The target is a rhodanese domain-containing protein from Erysipelotrichaceae, possibly just one domain of it: MLDEQPLIIDVRQPDEFAHGHIPGAINVPLTDIVELTLEDEAILVCQTGRQSFAAKLILDDKGFRTKRMVNGMLQWEGPLE

The starting design is a nanobody: QVQLVESGGGSVQAGGSLRLSCVASGDTSSIFSMGWFRQAPGKEREGVAALVTSRRAKYYADSVKGRFTVSLDNAKNTVYLQMNSLKPEDTALYYCAASVRRGILSIKEQYFDYWGQGTQVTVSA

The site combines hydrophobic target residues (Leu7, Ile26, Val28, Leu36), acidic ones (Asp32, Glu35, Glu39, Asp40) and accessible backbone at Asn27 and Thr37. The nanobody meets it mainly through CDR2 and CDR3. Numbering runs sequentially along each chain, without an antibody scheme. All structures and binding effects here are computed, not measured.

Each variant is built on the current lead, initially the starting design, and compared with it. Replacements are always in the nanobody, and the residues they contact are the target's.

Problem. What do Leu105Ile and Lys108Arg do in CDR3?

Solution. The modelled interface deteriorates sharply, with no reliable placement for the nanobody. Leu105 had a backbone hydrogen bond with target Asn27, and Lys108 a salt bridge with Asp32. Both replacements look conservative, and neither can be blamed separately.

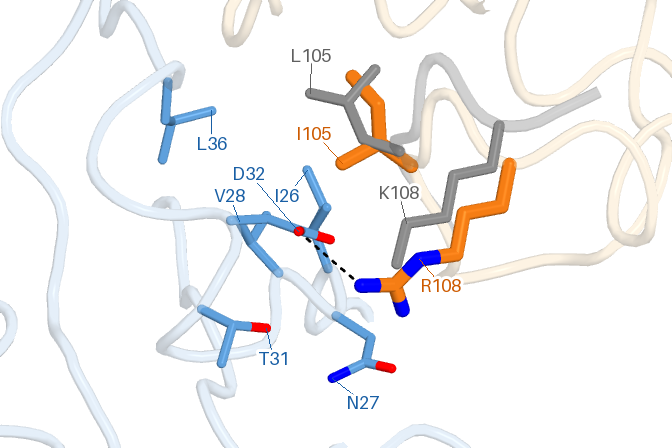
Leu105Ile and Lys108Arg near target Asn27 and Asp32, with old side chains gray, new ones orange and target residues blue. Here and below, any dashes link polar atoms that lie close in one sampled model; the text goes by what most predictions agree on, which may be fewer bonds.

Problem. How does Tyr59His in CDR2 fare?

Solution. This variant is expected to be a stronger binder and becomes the current lead. Tyrosine hydrogen-bonded to target Glu35 and the Asp32 backbone. Histidine still packs against both, adds Leu36, and bonds to the backbone of Glu35 and Leu36. The smaller polar ring may fit this stretch more closely.

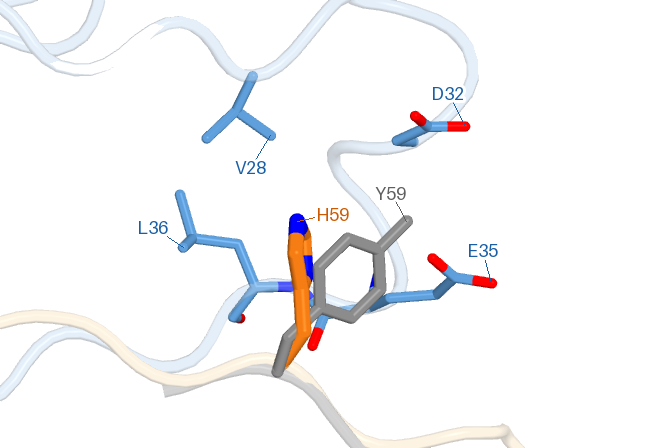
Tyr59His beside target Asp32, Glu35 and Leu36.

Problem. What follows from His59Trp, Ile104Tyr and Leu105Val?

Solution. A much weaker binder is predicted. Trp59 reaches target Val28 but loses histidine's hydrogen bonds and its Asp32 contact. In CDR3, Tyr104 exchanges Asn27 for Pro14, while the shorter Val105 lets go of Val28. Any of these could contribute.

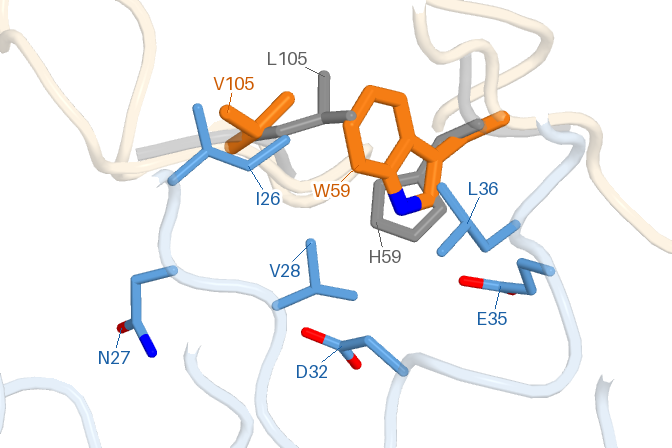
His59Trp and Leu105Val with target Ile26, Val28, Glu35 and Leu36.

Problem. What is the effect of Leu105Thr alone?

Solution. The modelled interface deteriorates greatly, leaving no trustworthy pose. In the current lead, Leu105 rests on target Ile26 and Val28. Threonine is shorter, polar and branched next to the backbone, probably a poor match for that hydrophobic patch.

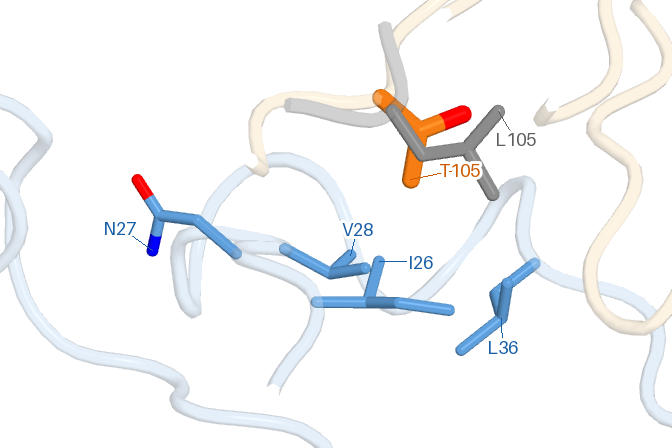
Leu105Thr near target Ile26, Asn27 and Val28.

Problem. How does Gly103His in CDR3 compare?

Solution. Predicted binding is far weaker, and the complex cannot be modelled with confidence. Gly103 pairs its backbone with that of target Asn27. A ring may crowd this close approach, or the loop may need glycine's flexibility.

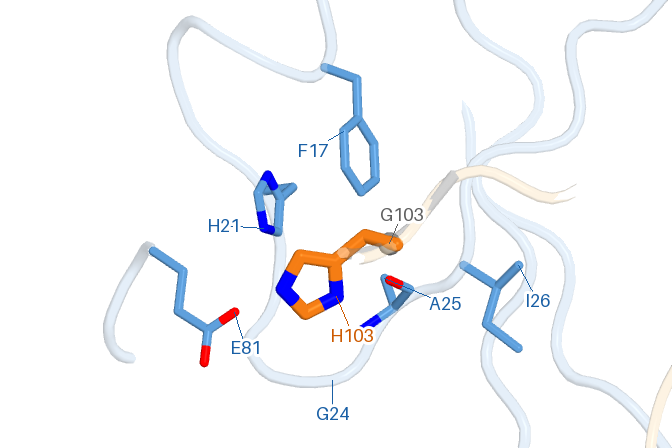
Gly103His near target Phe17, Ala25 and Ile26.

Problem. What happens with Arg55His, Lys58Arg and Tyr111Pro?

Solution. The modelled interface deteriorates. Position 55 still only grazes target Glu39. Arg58 keeps the Thr37 backbone bond and the Glu39 salt bridge, but not lysine's packing on Glu39. Pro111 gives up a faint Pro14 contact, and nanobody Leu105 leaves Ile26. These small shifts identify no single cause.

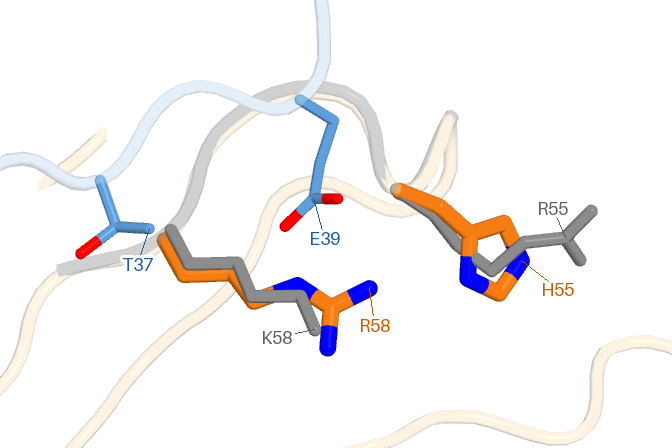
Lys58Arg and Arg55His with target Thr37 and Glu39.

Problem. What comes of pairing Lys58Ile with Leu105Ile?

Solution. The variant is expected to be a far weaker binder and has no dependable pose. Isoleucine at 58 cannot form lysine's salt bridge with target Glu39. At 105, its branching may disturb the fit against Ile26 and Val28, though the effects cannot be separated.

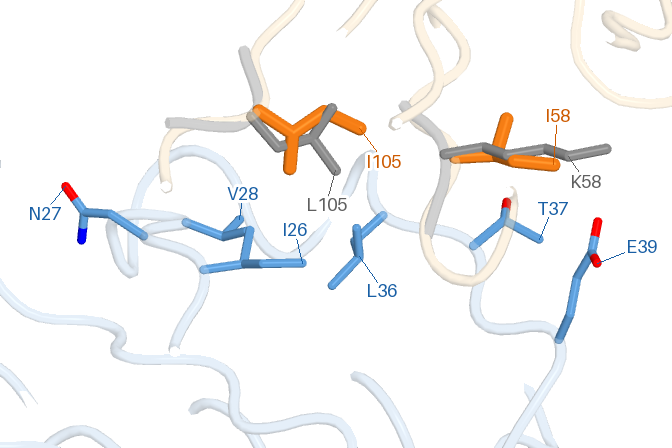
Leu105Ile and Lys58Ile near target Ile26, Val28 and Glu39.

Problem. How does Gly103Asn fare?

Solution. A weaker binder is expected. Asparagine keeps the backbone bond with target Asn27, packs on Phe17 and bonds to the Ala25 backbone. However, nanobody Ile104 loses Phe17, Leu105 loses Ile26 and His59 loses Asp32. Making room for a side chain here seems to displace other contacts.

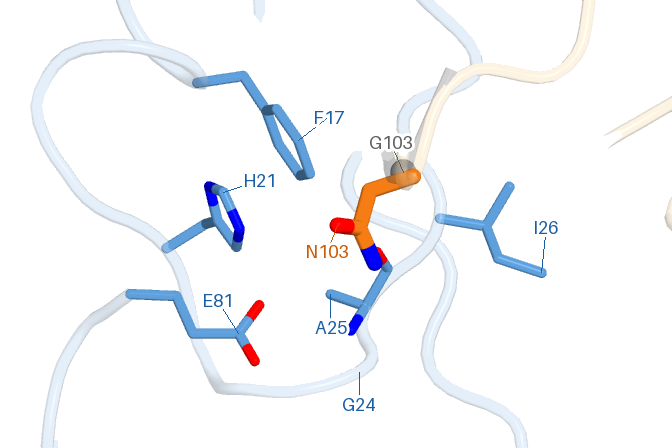
Gly103Asn beside target Phe17, Ala25 and Ile26.

Problem. What does Arg56Phe do in CDR2?

Solution. The modelled interface deteriorates severely, and no convincing pose emerges. Arg56 packs on target Leu7, bonds to the backbone of Gln5 and Glu39, and forms a salt bridge with Asp40. Phenylalanine has neither its charge nor its side-chain hydrogen bonding, and the rigid ring may be hard to accommodate.

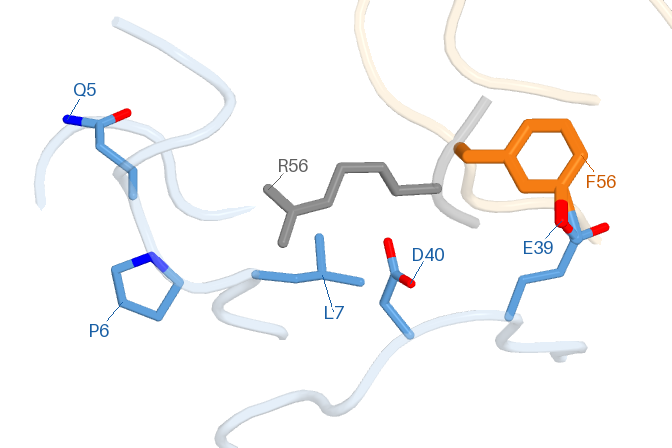
Arg56Phe near target Gln5, Leu7 and Asp40.

Problem. What results from Phe32Tyr in CDR1 together with Arg56Lys?

Solution. Binding is predicted to be much weaker, with the nanobody's position uncertain. Nanobody Phe32 only brushed target Ile26. Lysine preserves the charge at 56 but may not span Gln5 and Asp40 as arginine's broad tip does. The tyrosine could also be responsible.

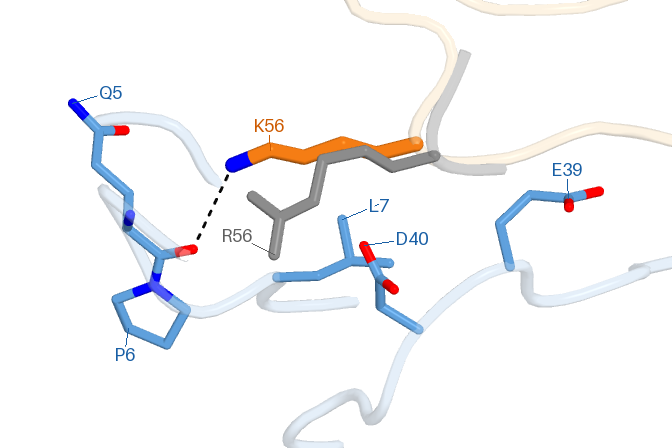
Arg56Lys near target Gln5, Leu7 and Asp40.

Problem. What is the outcome of Leu105Tyr?

Solution. The modelled interface deteriorates drastically, and no pose is credible. Tyrosine brings a larger side chain with a polar tip to leucine's place on target Ile26 and Val28. Its length or hydroxyl may be unwelcome, but without a pose this remains conjecture.

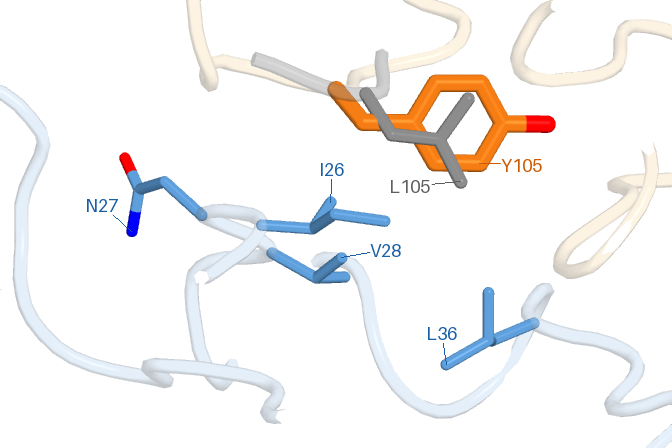
Leu105Tyr near target Ile26, Val28 and Leu36.

Problem. How do Thr28Ile, Ala57Val and His59Tyr perform together?

Solution. They are expected to make a weaker binder. Nanobody position 28 stays off the target. Val57 packs on target Leu7, where alanine had only light contacts nearby, and Tyr59 trades histidine's hydrogen bonds for one to the Asp32 backbone. Nanobody Arg55 takes over Gln5 and Leu7 from Arg56, which also loses its Glu39 backbone bond, suggesting a shifted CDR2.

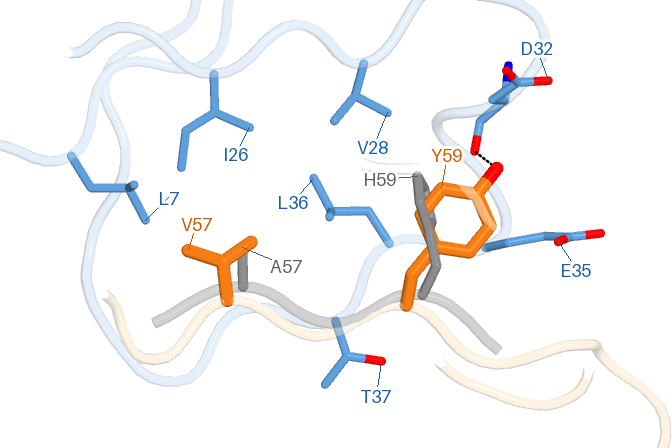
His59Tyr and Ala57Val with target Leu7, Asp32, Glu35 and Leu36.

Problem. What do Arg56Gly and His59Phe do?

Solution. The modelled interface deteriorates. Gly56 retains only the backbone bond with target Glu39, while Phe59 adds Val28 packing but cannot make histidine's hydrogen bonds. Nanobody Leu105 loses Ile26 and Asn27. A pose survives without arginine at 56, perhaps because nanobody Arg55 moves onto Leu7.

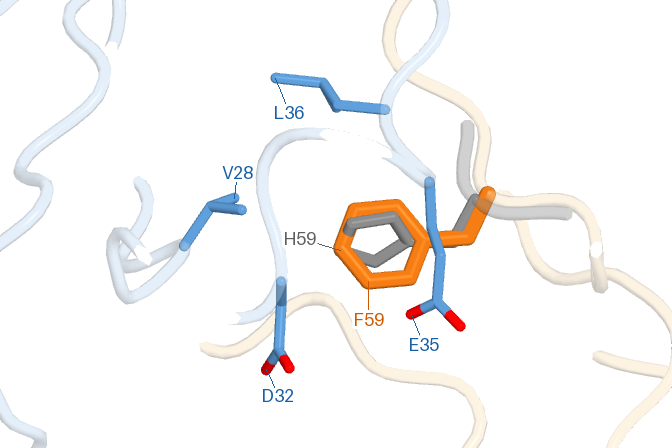
His59Phe beside target Val28, Asp32, Glu35 and Leu36.

Problem. What happens when Ala57Val accompanies Leu105Phe?

Solution. The modelled interface improves, and this variant becomes the current lead. Val57 packs on target Leu7, Leu36 and Leu38. Phe105 keeps Val28 and the Asn27 backbone bond, exchanging Ile26 for Leu36. Fuller hydrophobic packing around Leu36 plausibly outweighs the loss of nanobody His59's bonds to the target backbone, though neither replacement is isolated. Phenylalanine's fit also suggests that tyrosine's difficulty at 105 was its hydroxyl.

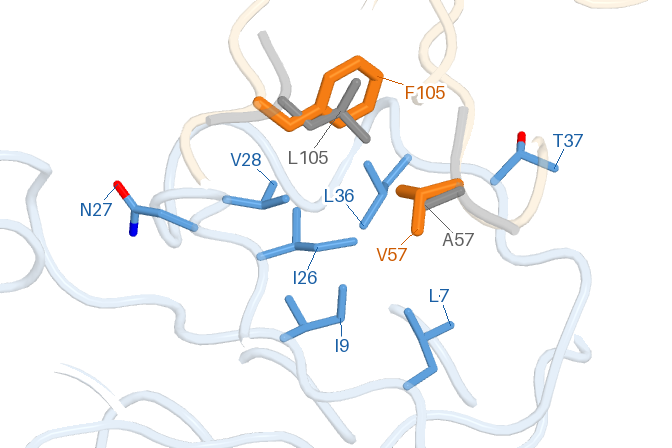
Leu105Phe and Ala57Val with target Leu7, Val28 and Leu36.

Problem. How does the current lead respond to His59Tyr, Ile104Thr and Phe105Leu?

Solution. A far weaker binder is predicted. Tyr59 gains contacts with target Asp32 and Leu36, and Thr104 exchanges Phe17 for hydrogen bonding and packing with Asn27. But Leu105 lacks phenylalanine's packing on Val28 and Leu36, and nanobody Arg56 loses Gln5, Leu7 and its Glu39 backbone bond. The added polar contacts apparently do not compensate.

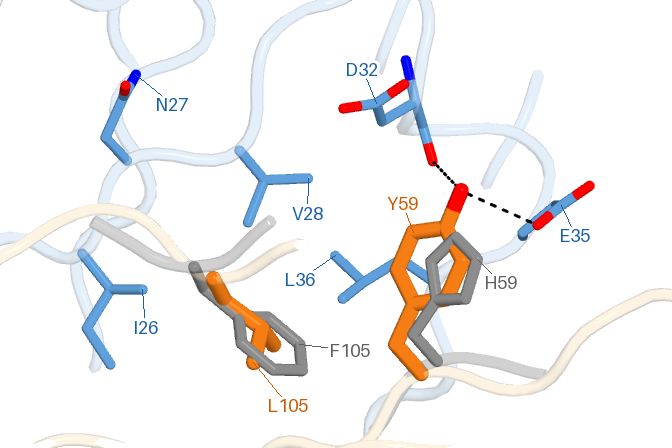
Phe105Leu and His59Tyr with target Val28, Asp32, Glu35 and Leu36.

Problem. What about His59Tyr and Phe105Leu on their own?

Solution. The modelled interface deteriorates heavily, so the previous loss did not require Thr104. Tyr59 packs on target Asp32 and Glu35 without histidine's hydrogen bond to Glu35. Leu105 again misses Val28 and Leu36, and nanobody Ile104 leaves Phe17. Val57 evidently cannot sustain the gain by itself.

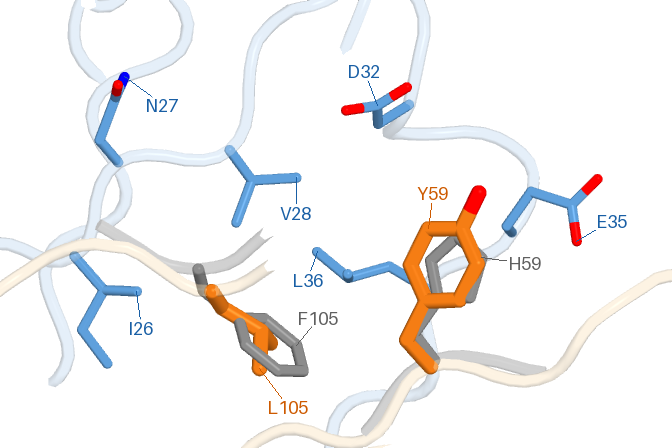
Phe105Leu and His59Tyr near target Asn27, Val28, Glu35 and Leu36.

Problem. What is the effect of Lys58Arg, Ile104Leu and Ile107Val?

Solution. This variant is expected to be a stronger binder and takes over as the current lead. Arg58 preserves the bonds with target Thr37 and Glu39. Leu104 moves from Phe17 to Pro14 and Asn27, and Val107 just reaches Asp32. Nanobody Ser106 now packs on Pro29 and hydrogen-bonds to Asp32. CDR3 may be better seated, but no single replacement earns the credit.

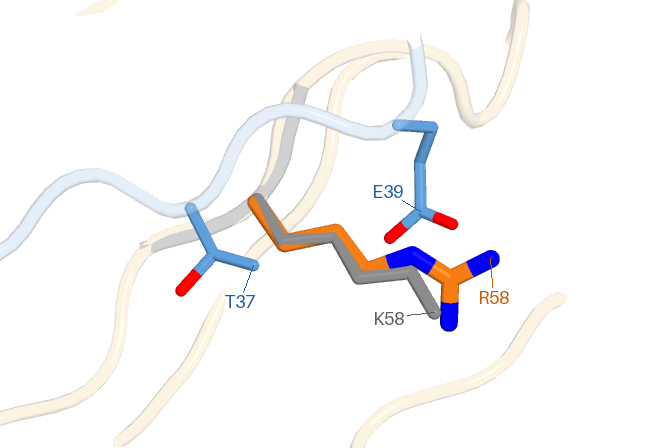
Lys58Arg beside target Thr37 and Glu39.

Problem. How do Val52His, Arg55Ser and Lys108Glu fare?

Solution. Predicted binding weakens. His52 gains packing on target Ile26, and Ser55 shifts a slight contact from Glu39 to Ile26. Glu108 turns the salt bridge with Asp32 into a meeting of like charges, a likely penalty. Nanobody Arg56 also trades Gln5 and Leu7 for closer contact with Glu39.

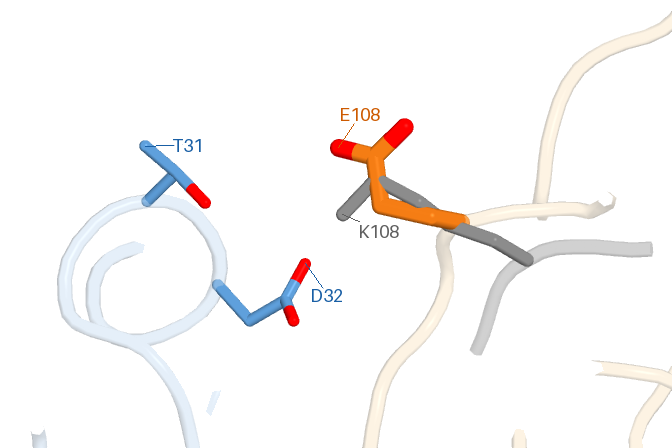
Lys108Glu near target Thr31 and Asp32.

Problem. What follows from Leu104Ile and Phe105Ile?

Solution. The modelled interface deteriorates steeply, leaving no reliable pose. Leu104 had packed on target Pro14 and Asn27, and Phe105 on Val28 and Leu36. Earlier leads tolerated Ile104, whereas every variant with Ile105 loses its pose, making position 105 the likelier cause.

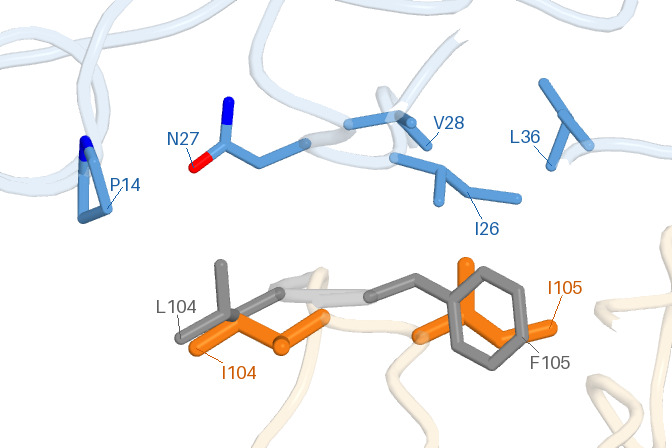
Phe105Ile and Leu104Ile near target Pro14, Asn27, Val28 and Leu36.

The best design overall carries Ala57Val, Lys58Arg, Tyr59His, Ile104Leu, Leu105Phe and Ile107Val. It has a confidently modelled interface and is expected to be a much stronger binder than the starting design: QVQLVESGGGSVQAGGSLRLSCVASGDTSSIFSMGWFRQAPGKEREGVAALVTSRRVRHYADSVKGRFTVSLDNAKNTVYLQMNSLKPEDTALYYCAASVRRGLFSVKEQYFDYWGQGTQVTVSA

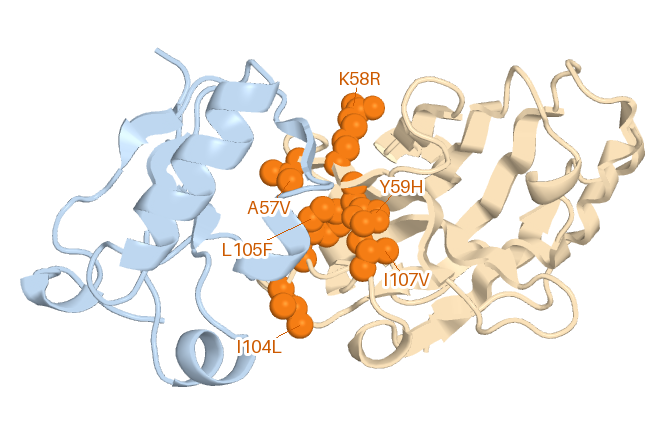
The whole final complex, with the target pale blue, the nanobody pale orange and side chains that differ from the start as orange spheres.

Against this target, the predictions favor backbone pairing supported by hydrophobic packing. In CDR3, nanobody positions 103 and 105 bond to target Asn27. Position 103 does best as glycine, and 105 as a large nonpolar residue, with phenylalanine covering Val28 and Leu36 in the best design. Leu104 and Val57, each introduced alongside other replacements, add packing on target Pro14 and on Leu7, Leu36 and Leu38, respectively.

Around that core, the predictions favor positive charges facing the target's acids: arginine at nanobody position 56 for Asp40, arginine or lysine at 58 for Glu39, and lysine at 108 for Asp32. Histidine is preferred at 59, beside target Glu35. They disfavor adding a side chain at 103, replacing Arg56, or putting polar or beta-branched residues at 105. Larger rings at 59 and an acid at 108 also look unfavorable, although much of this evidence comes from combined replacements.